Nanobody mutations against a PucR helix-turn-helix domain

A protein surface that mixes oily and charged groups sets a binder two tasks: to cover the former and to avoid stranding or repelling the latter. The site studied here, on a PucR C-terminal helix-turn-helix domain-containing protein from Bacillaceae, was such a surface, with leucine and aromatic rings lying among acids and bases. All structures and binding effects described here came from computational prediction, not from experiment.

Target sequence: MNVVFHRFRQKGFALFEELGAYTILHHLDNKEAVEFFIKRHLEPLLNYSEGKSMDLFHTLRVFLYNNGNIKNSAEELFIHRSSLLYRLEKIESLLEIDLNDADHRFNMMMAYKLYDLYYSKTTERI

Starting nanobody: QVQLVESGGGLVQAEGSLRLSCLVSGDDLSNGLVGWYRQAPGKQREFVARIWASGSTDYADSVRGRFTISKDNSKKTLYLQMGSLQPEDTAVYYCRLFDRDPYWGQGTQVTVSS

In silico complex, binder last:
């Protein structure tokens, strides 16, 4: 049996699983509350800019979507591990959070999910 | 793909006014989060203003009350109306579109003479 064929037959169901929290978040219709939540958690990164070479907003997004994996995140960003650790320390300082804290990670991930759902034009659906 | 092109910079005297434009091509401006940043010589790039899809605006304290951000979705153009300009406003001004990947324009020079 071809493994690719089995995955293909399950693809419809896997797409629903990949939507995850978006099945709920899509029903939020209070745009001001969504904007407030995003601002409260991410505004220091939205304001911060040292040009194109150190985009902390993008860096944190990559780190969270890689489930906090340093190696995978550094590879996706095309930077060395030491540069990523420096950026993450800067992010923690600016946001006044601990990226090893589960509630802090949840709030940050939620903010990026809401941002991607409502404000990102090039985000694929998942 | 998405391109951002700033224009409208130039030399202006203190207390003068200038309007910057940023044309967003290859995307729909209406649903994005967009803003202006600036970088003075020898300094880090800093936030100036941003406008949300809802129309809500944020300003840096240094420009609040003097600058106004706006957009025209039909023209796919982001604007920055700058009034009461001072020499410390001298910088290269960049527009930015927040998306999954960040997009920046190439910048437009604003020079305010005393």
């Amino acid at each position: 049996m071809n493994v690719v064929f089995h995955r293909f037959r399950q693809k419809g169901f896997a797409l629903f699983e990949e939507l995850g929290a978006y099945t709920i978040l899509h029903h939020l219709d209070n745009k001001e509350a969504v904007e407030f939540f995003i601002k409260r958690h991410l505004e220091p990164l939205l304001n911060y800019s040292e040009g194109k070479s150190m985009d902390l907003f993008h860096t944190l997004r990559v780190f969270l979507y890689n489930n906090g994996n340093i190696k995978n995140s550094a590879e996706e960003l095309f930077i060395h591990r030491s540069s990523l650790l420096y950026r993450l320390e800067k992010i923690e300082s600016l946001l006044e959070i601990d990226l090893n804290d589960a509630d802090h990670r949840f709030n940050m991930m939620m903010a990026y999910k809401l941002y991607d759902l409502y404000y990102s034009k090039t985000t694929e659906r998942i | 793909q998405v391109q951002l092109v700033e224009s409208g910079g130039g030399l202006v005297q203190a207390e003068g006014s200038l309007r910057l434009s940023c044309l967003v091509s290859g995307d729909d401006l209406s649903n994005g989060l967009v803003g202006w940043y600036r970088q003075a010589p020898g300094k880090q790039r800093e936030f100036v203003a941003r406008i949300w899809a809802s129309g809500s605006t944020d300003y840096a304290d240094s420009v609040r009350g003097r600058f106004t951000i706006s957009k025209d979705n039909s023209k796919k153009t982001l604007y920055l109306q700058m009034g009461s300009l001072q020499p410390e406003d001298t910088a290269v001004y960049y527009c930015r579109l927040f998306d999954r990947d960040p997009y920046w324009g190439q910048g437009t020079q604003v020079t305010v003479s005393s």

Residues are numbered sequentially along each chain, without an antibody numbering scheme. Each round mutated the reference, the best nanobody so far.

Round 1. S54V replaced a CDR2 serine hydrogen-bonded to target E35, and R96I removed a CDR3 salt bridge to target D55. Predicted binding was essentially unchanged, so the starting design remained the reference. V54 packed against target K31, E32 and E35, while I96 made little contact. New packing may have offset the lost polar bonds.

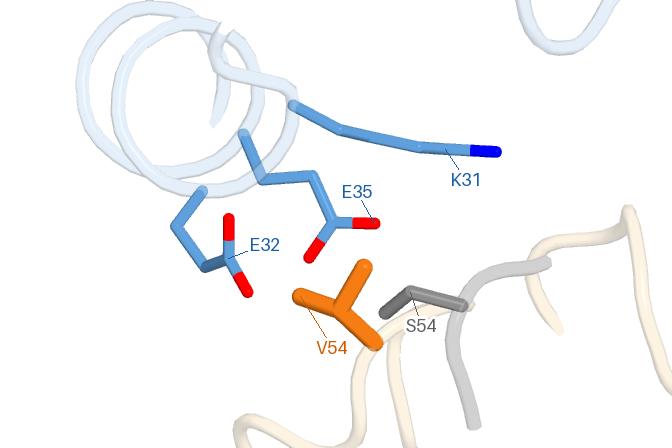
S54V beside target K31, E32 and E35, with the old side chain gray, the new one orange and target residues blue. Only one of the repeated predictions is pictured each time, with dashes for its possible hydrogen bonds; the description keeps to bonds found in a majority of the models.

Round 2. A53L enlarged a CDR2 residue touching target Y119. In CDR3, D99S replaced an aspartate bonded to target Y115, S120 and K121, and P102S a proline resting on target D55 and H58. Computed binding went up, and this design became the reference. L53 reached target Y118 and bonded to E35 through its backbone, while S99 kept only the backbone bond to Y115 and S102 grazed D55. No mutation could be credited individually.

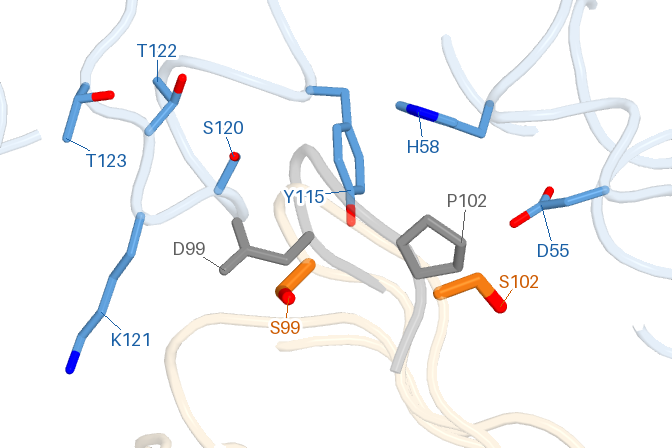
D99S and P102S with target D55, H58, Y115, S120 and K121.

Round 3. N31T altered a CDR1 residue that brushed target Y119, S120 and K121, and R100Y replaced an arginine close to target R61. The pair was predicted to stabilize the complex and was carried forward. T31 packed on target K121, and Y100 on target H58, R61 and S120. Exchanging like-charge repulsion for a neutral ring plausibly helped.

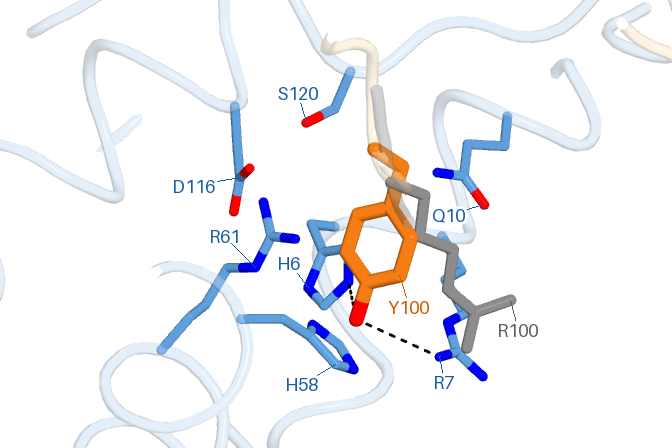
R100Y with target H58, R61 and S120.

Round 4. D28H changed a CDR1 residue barely reaching target K121, S54K removed the hydroxyl bonded to target E35, and F98V shrank a ring lying on target L46 and F57. The variant scored below the reference and was dropped. H28 met target T123, and K54 met K31 but lost E35. V98 retained the ring's partners, though perhaps it covered them less fully.

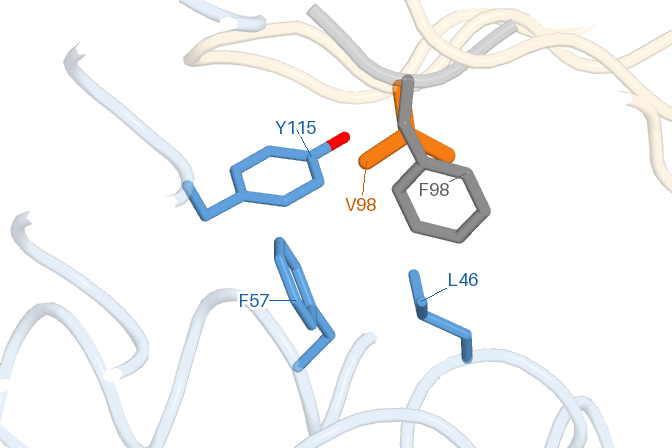
F98V with target L46, F57 and Y115.

Round 5. L33I reshaped a CDR1 side chain on target L46 and Y119. It came with S54N, at the contact with target E32 and E35, and S99T, at the backbone bond to target Y115. Predicted binding was greatly reduced, and the reference stood. The nanobody could not be placed reliably, so contacts offered no explanation.

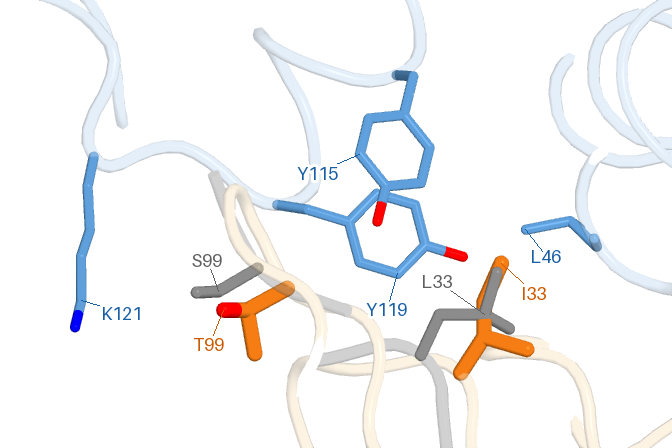
L33I and S99T with target L46, Y115, Y119 and K121.

Round 6. L53Y enlarged the residue on target Y119, S99P altered the one bonded to target Y115, and Y100L removed the ring on target H58, R61 and S120. Computed binding went down sharply, and none was kept. Y53 touched target K31 and Y119, but P99 and L100 made only faint contact. Proline lacks a backbone NH, which may explain the lost Y115 bond.

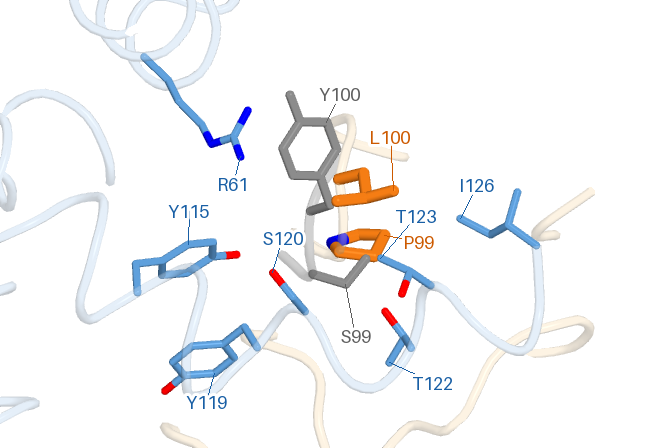
Y100L and S99P with target R61, Y115, Y119 and S120.

Round 7. S56N changed a CDR2 residue at the fringe of target E32 and E35, and R96Y replaced an arginine bonded to the backbone of target Y48. The pair scored far below the reference and was discarded. No dependable binding orientation emerged, leaving the cause uncertain.

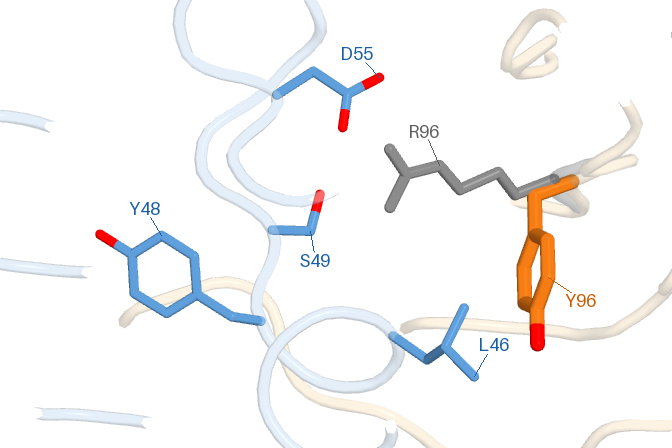
R96Y with target L46, Y48, S49 and D55.

Round 8. F98W enlarged the ring on target L46 and F57, while Y100R put arginine back at the contact with target H58, R61 and S120. These mutations were predicted to weaken binding and were not retained. W98 kept target L46 but lost F57 and the backbone bond to Y115, and R100 hardly engaged. The larger ring may have fitted poorly, although either change could have been responsible.

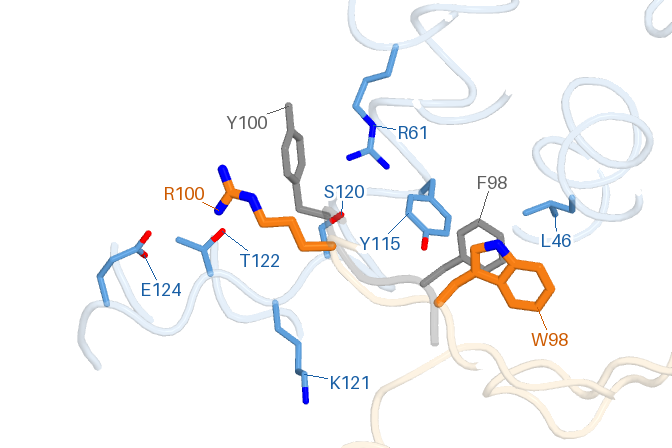
Y100R and F98W with target L46, R61, Y115 and S120.

Round 9. L33I, at target L46 and Y119, was combined with L53F, at target E35 and Y119, and R50Q, which replaced a CDR2 arginine bonded to target L46 and N47. The set was predicted to destabilize the complex severely and was rejected. I33 and F53 still packed against the target's tyrosines, but Q50 held only N47. The shorter glutamine may have failed to reach L46, though its effect was not isolated.

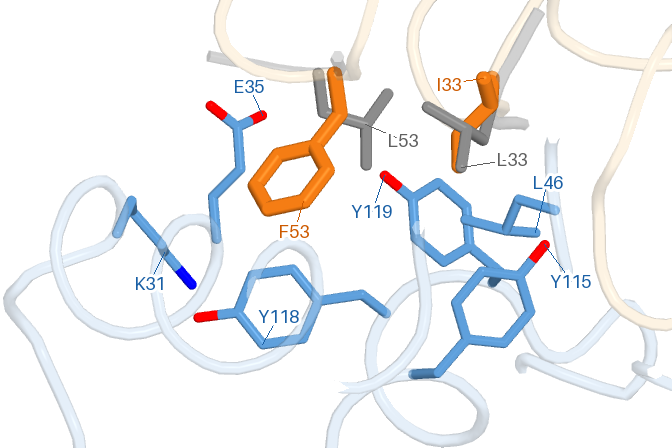
L53F and L33I with target E35, L46, Y115, Y118 and Y119.

Round 10. R96W removed the arginine bonded to the backbone of target Y48, and S99G stripped the side chain from the residue bonded to target Y115. Predicted binding fell steeply, leaving the reference in place. W96 packed on target L46, G99 kept its backbone bond, and framework R45 lost target S49. As in round 7, a bulky ring at 96 may have been hard to accommodate.

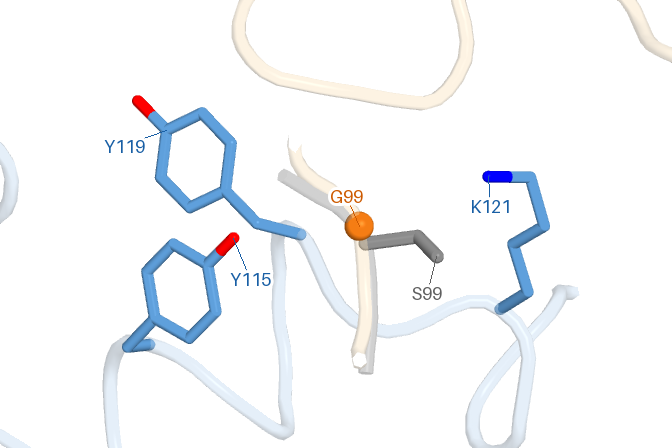
S99G with target Y115, Y119 and K121.

Round 11. G32M added a side chain to a CDR1 glycine that skimmed target Y119. Computed binding went down, and glycine was retained. M32 packed on target K121, but the nanobody shifted and its L33 lost target L46 and Y119. The added bulk apparently displaced more useful packing.

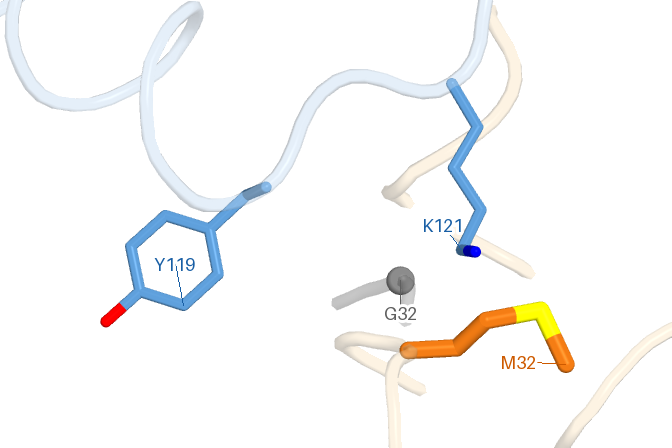
G32M with target Y119 and K121.

Round 12. D101Y replaced a CDR3 aspartate that had no persistent target contact. Predicted binding was improved, making this the new reference. Y101 packed on target H58, and the neighboring S99 and Y100 gained hydrogen bonds to target E124. The ring supplied new contact, and removing a negative charge may also have let that glutamate approach.

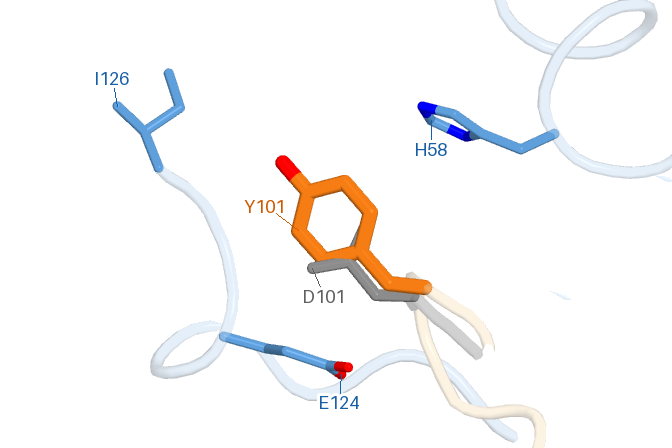
D101Y with target H58, E124 and I126.

Round 13. R50E reversed the charge of the residue bonded to target L46 and N47, and Y101D removed the ring on target H58. The variant scored far below the reference and was set aside. Its placement was too uncertain to interpret. Since D101 had been compatible with a defined complex earlier, suspicion fell on E50, which might repel target E43.

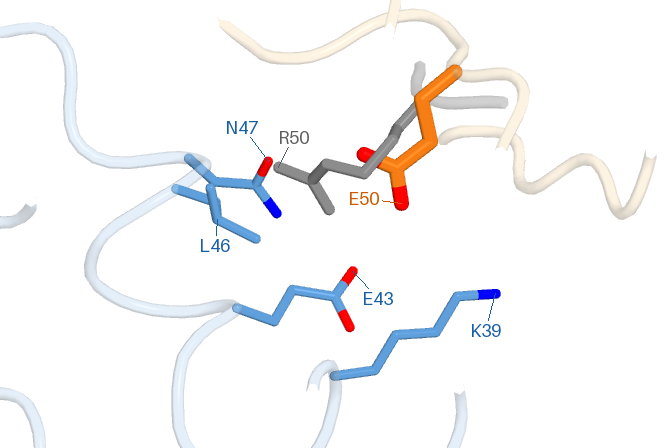
R50E with target K39, E43, L46 and N47.

Round 14. D28S removed a salt bridge the reference now made to target K121, F98Y added a hydroxyl to the ring on target L46 and F57, and Y101S shortened the residue on target H58. Together they were predicted to weaken binding and were abandoned. S28 and S101 found no steady partners, while Y98 lost target F57 and Y115. Any of these losses could have contributed.

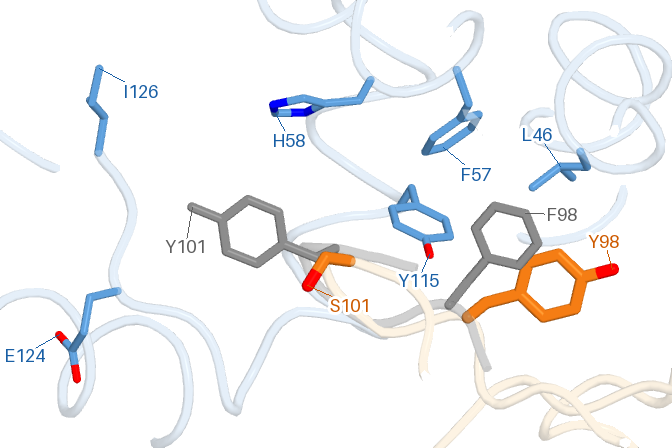
F98Y and Y101S with target L46, F57, H58 and Y115.

Round 15. T31N replaced the threonine bonded to target K121. Y100R removed a ring that now bonded to target R7 and packed on H58, R61, S120, E124 and R125. Predicted binding was reduced, so the reference held. N31 still touched K121 without bonding, R100 made only glancing contacts, and CDR3 lost its bonds to target E124. Arginine again seemed ill suited to this largely basic patch.

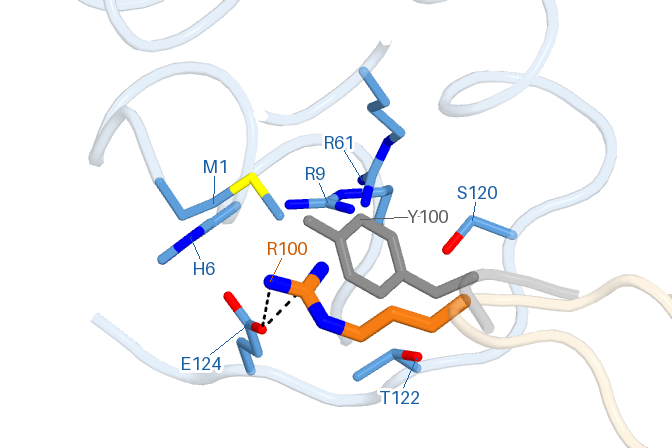
Y100R with target R61, S120 and E124.

Round 16. L53S replaced the leucine that packed on target Y119 and bonded through its backbone to E35 and Y119. Predicted binding was about the same, and leucine stayed. S53 hydrogen-bonded to both partners and still packed on Y119, suggesting that polar contacts could substitute for hydrophobic bulk here.

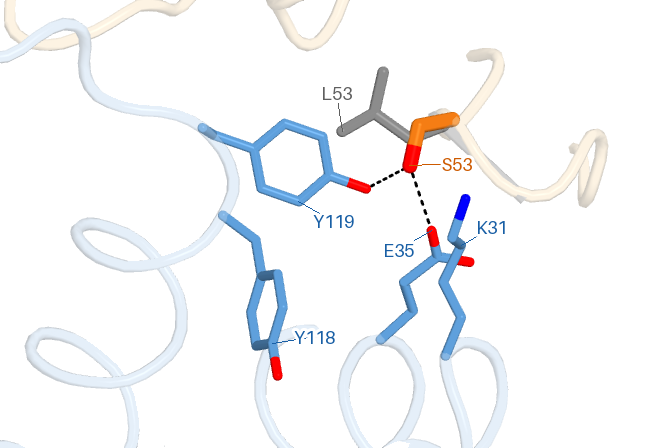
L53S with target K31, E35, Y118 and Y119.

The best design overall came from round 12 and carried N31T, A53L, D99S, R100Y, D101Y and P102S. Its predicted binding was greatly improved over the start, with a confidently modelled interface.

Final nanobody: QVQLVESGGGLVQAEGSLRLSCLVSGDDLSTGLVGWYRQAPGKQREFVARIWLSGSTDYADSVRGRFTISKDNSKKTLYLQMGSLQPEDTAVYYCRLFSYYSYWGQGTQVTVSS

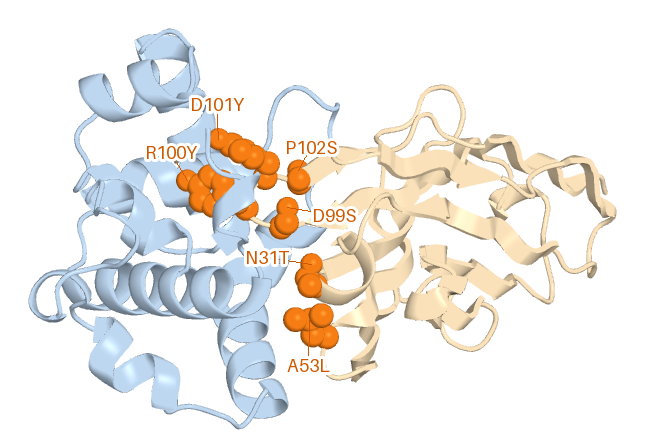
The final complex, with the target pale blue, the nanobody pale orange and side chains differing from the start as orange spheres.

The predictions favored a hydrophobic center in which nanobody L33, W52 and F98 covered target L46, with F98 also reaching F57 and the other two Y119. Around it, they favored arginine at 50 for target L46 and N47, and polar partners for the target's charges: S54 for E35, R96 for D55, and D28 and T31 for K121. In CDR3, they favored tyrosines at 100 and 101 against target H58, with Y100 also spanning R61 and E124, and serine at 99 bonding to Y115 and E124. Position 53 accepted leucine or serine.

The predictions disfavored methionine in place of nanobody G32 and aspartate at 101, the only harms shown by single mutations. Combined mutations also argued, less firmly, against isoleucine at 33, loss of R50, large rings at 96, replacement of F98, proline at 99 and a positive charge at 100.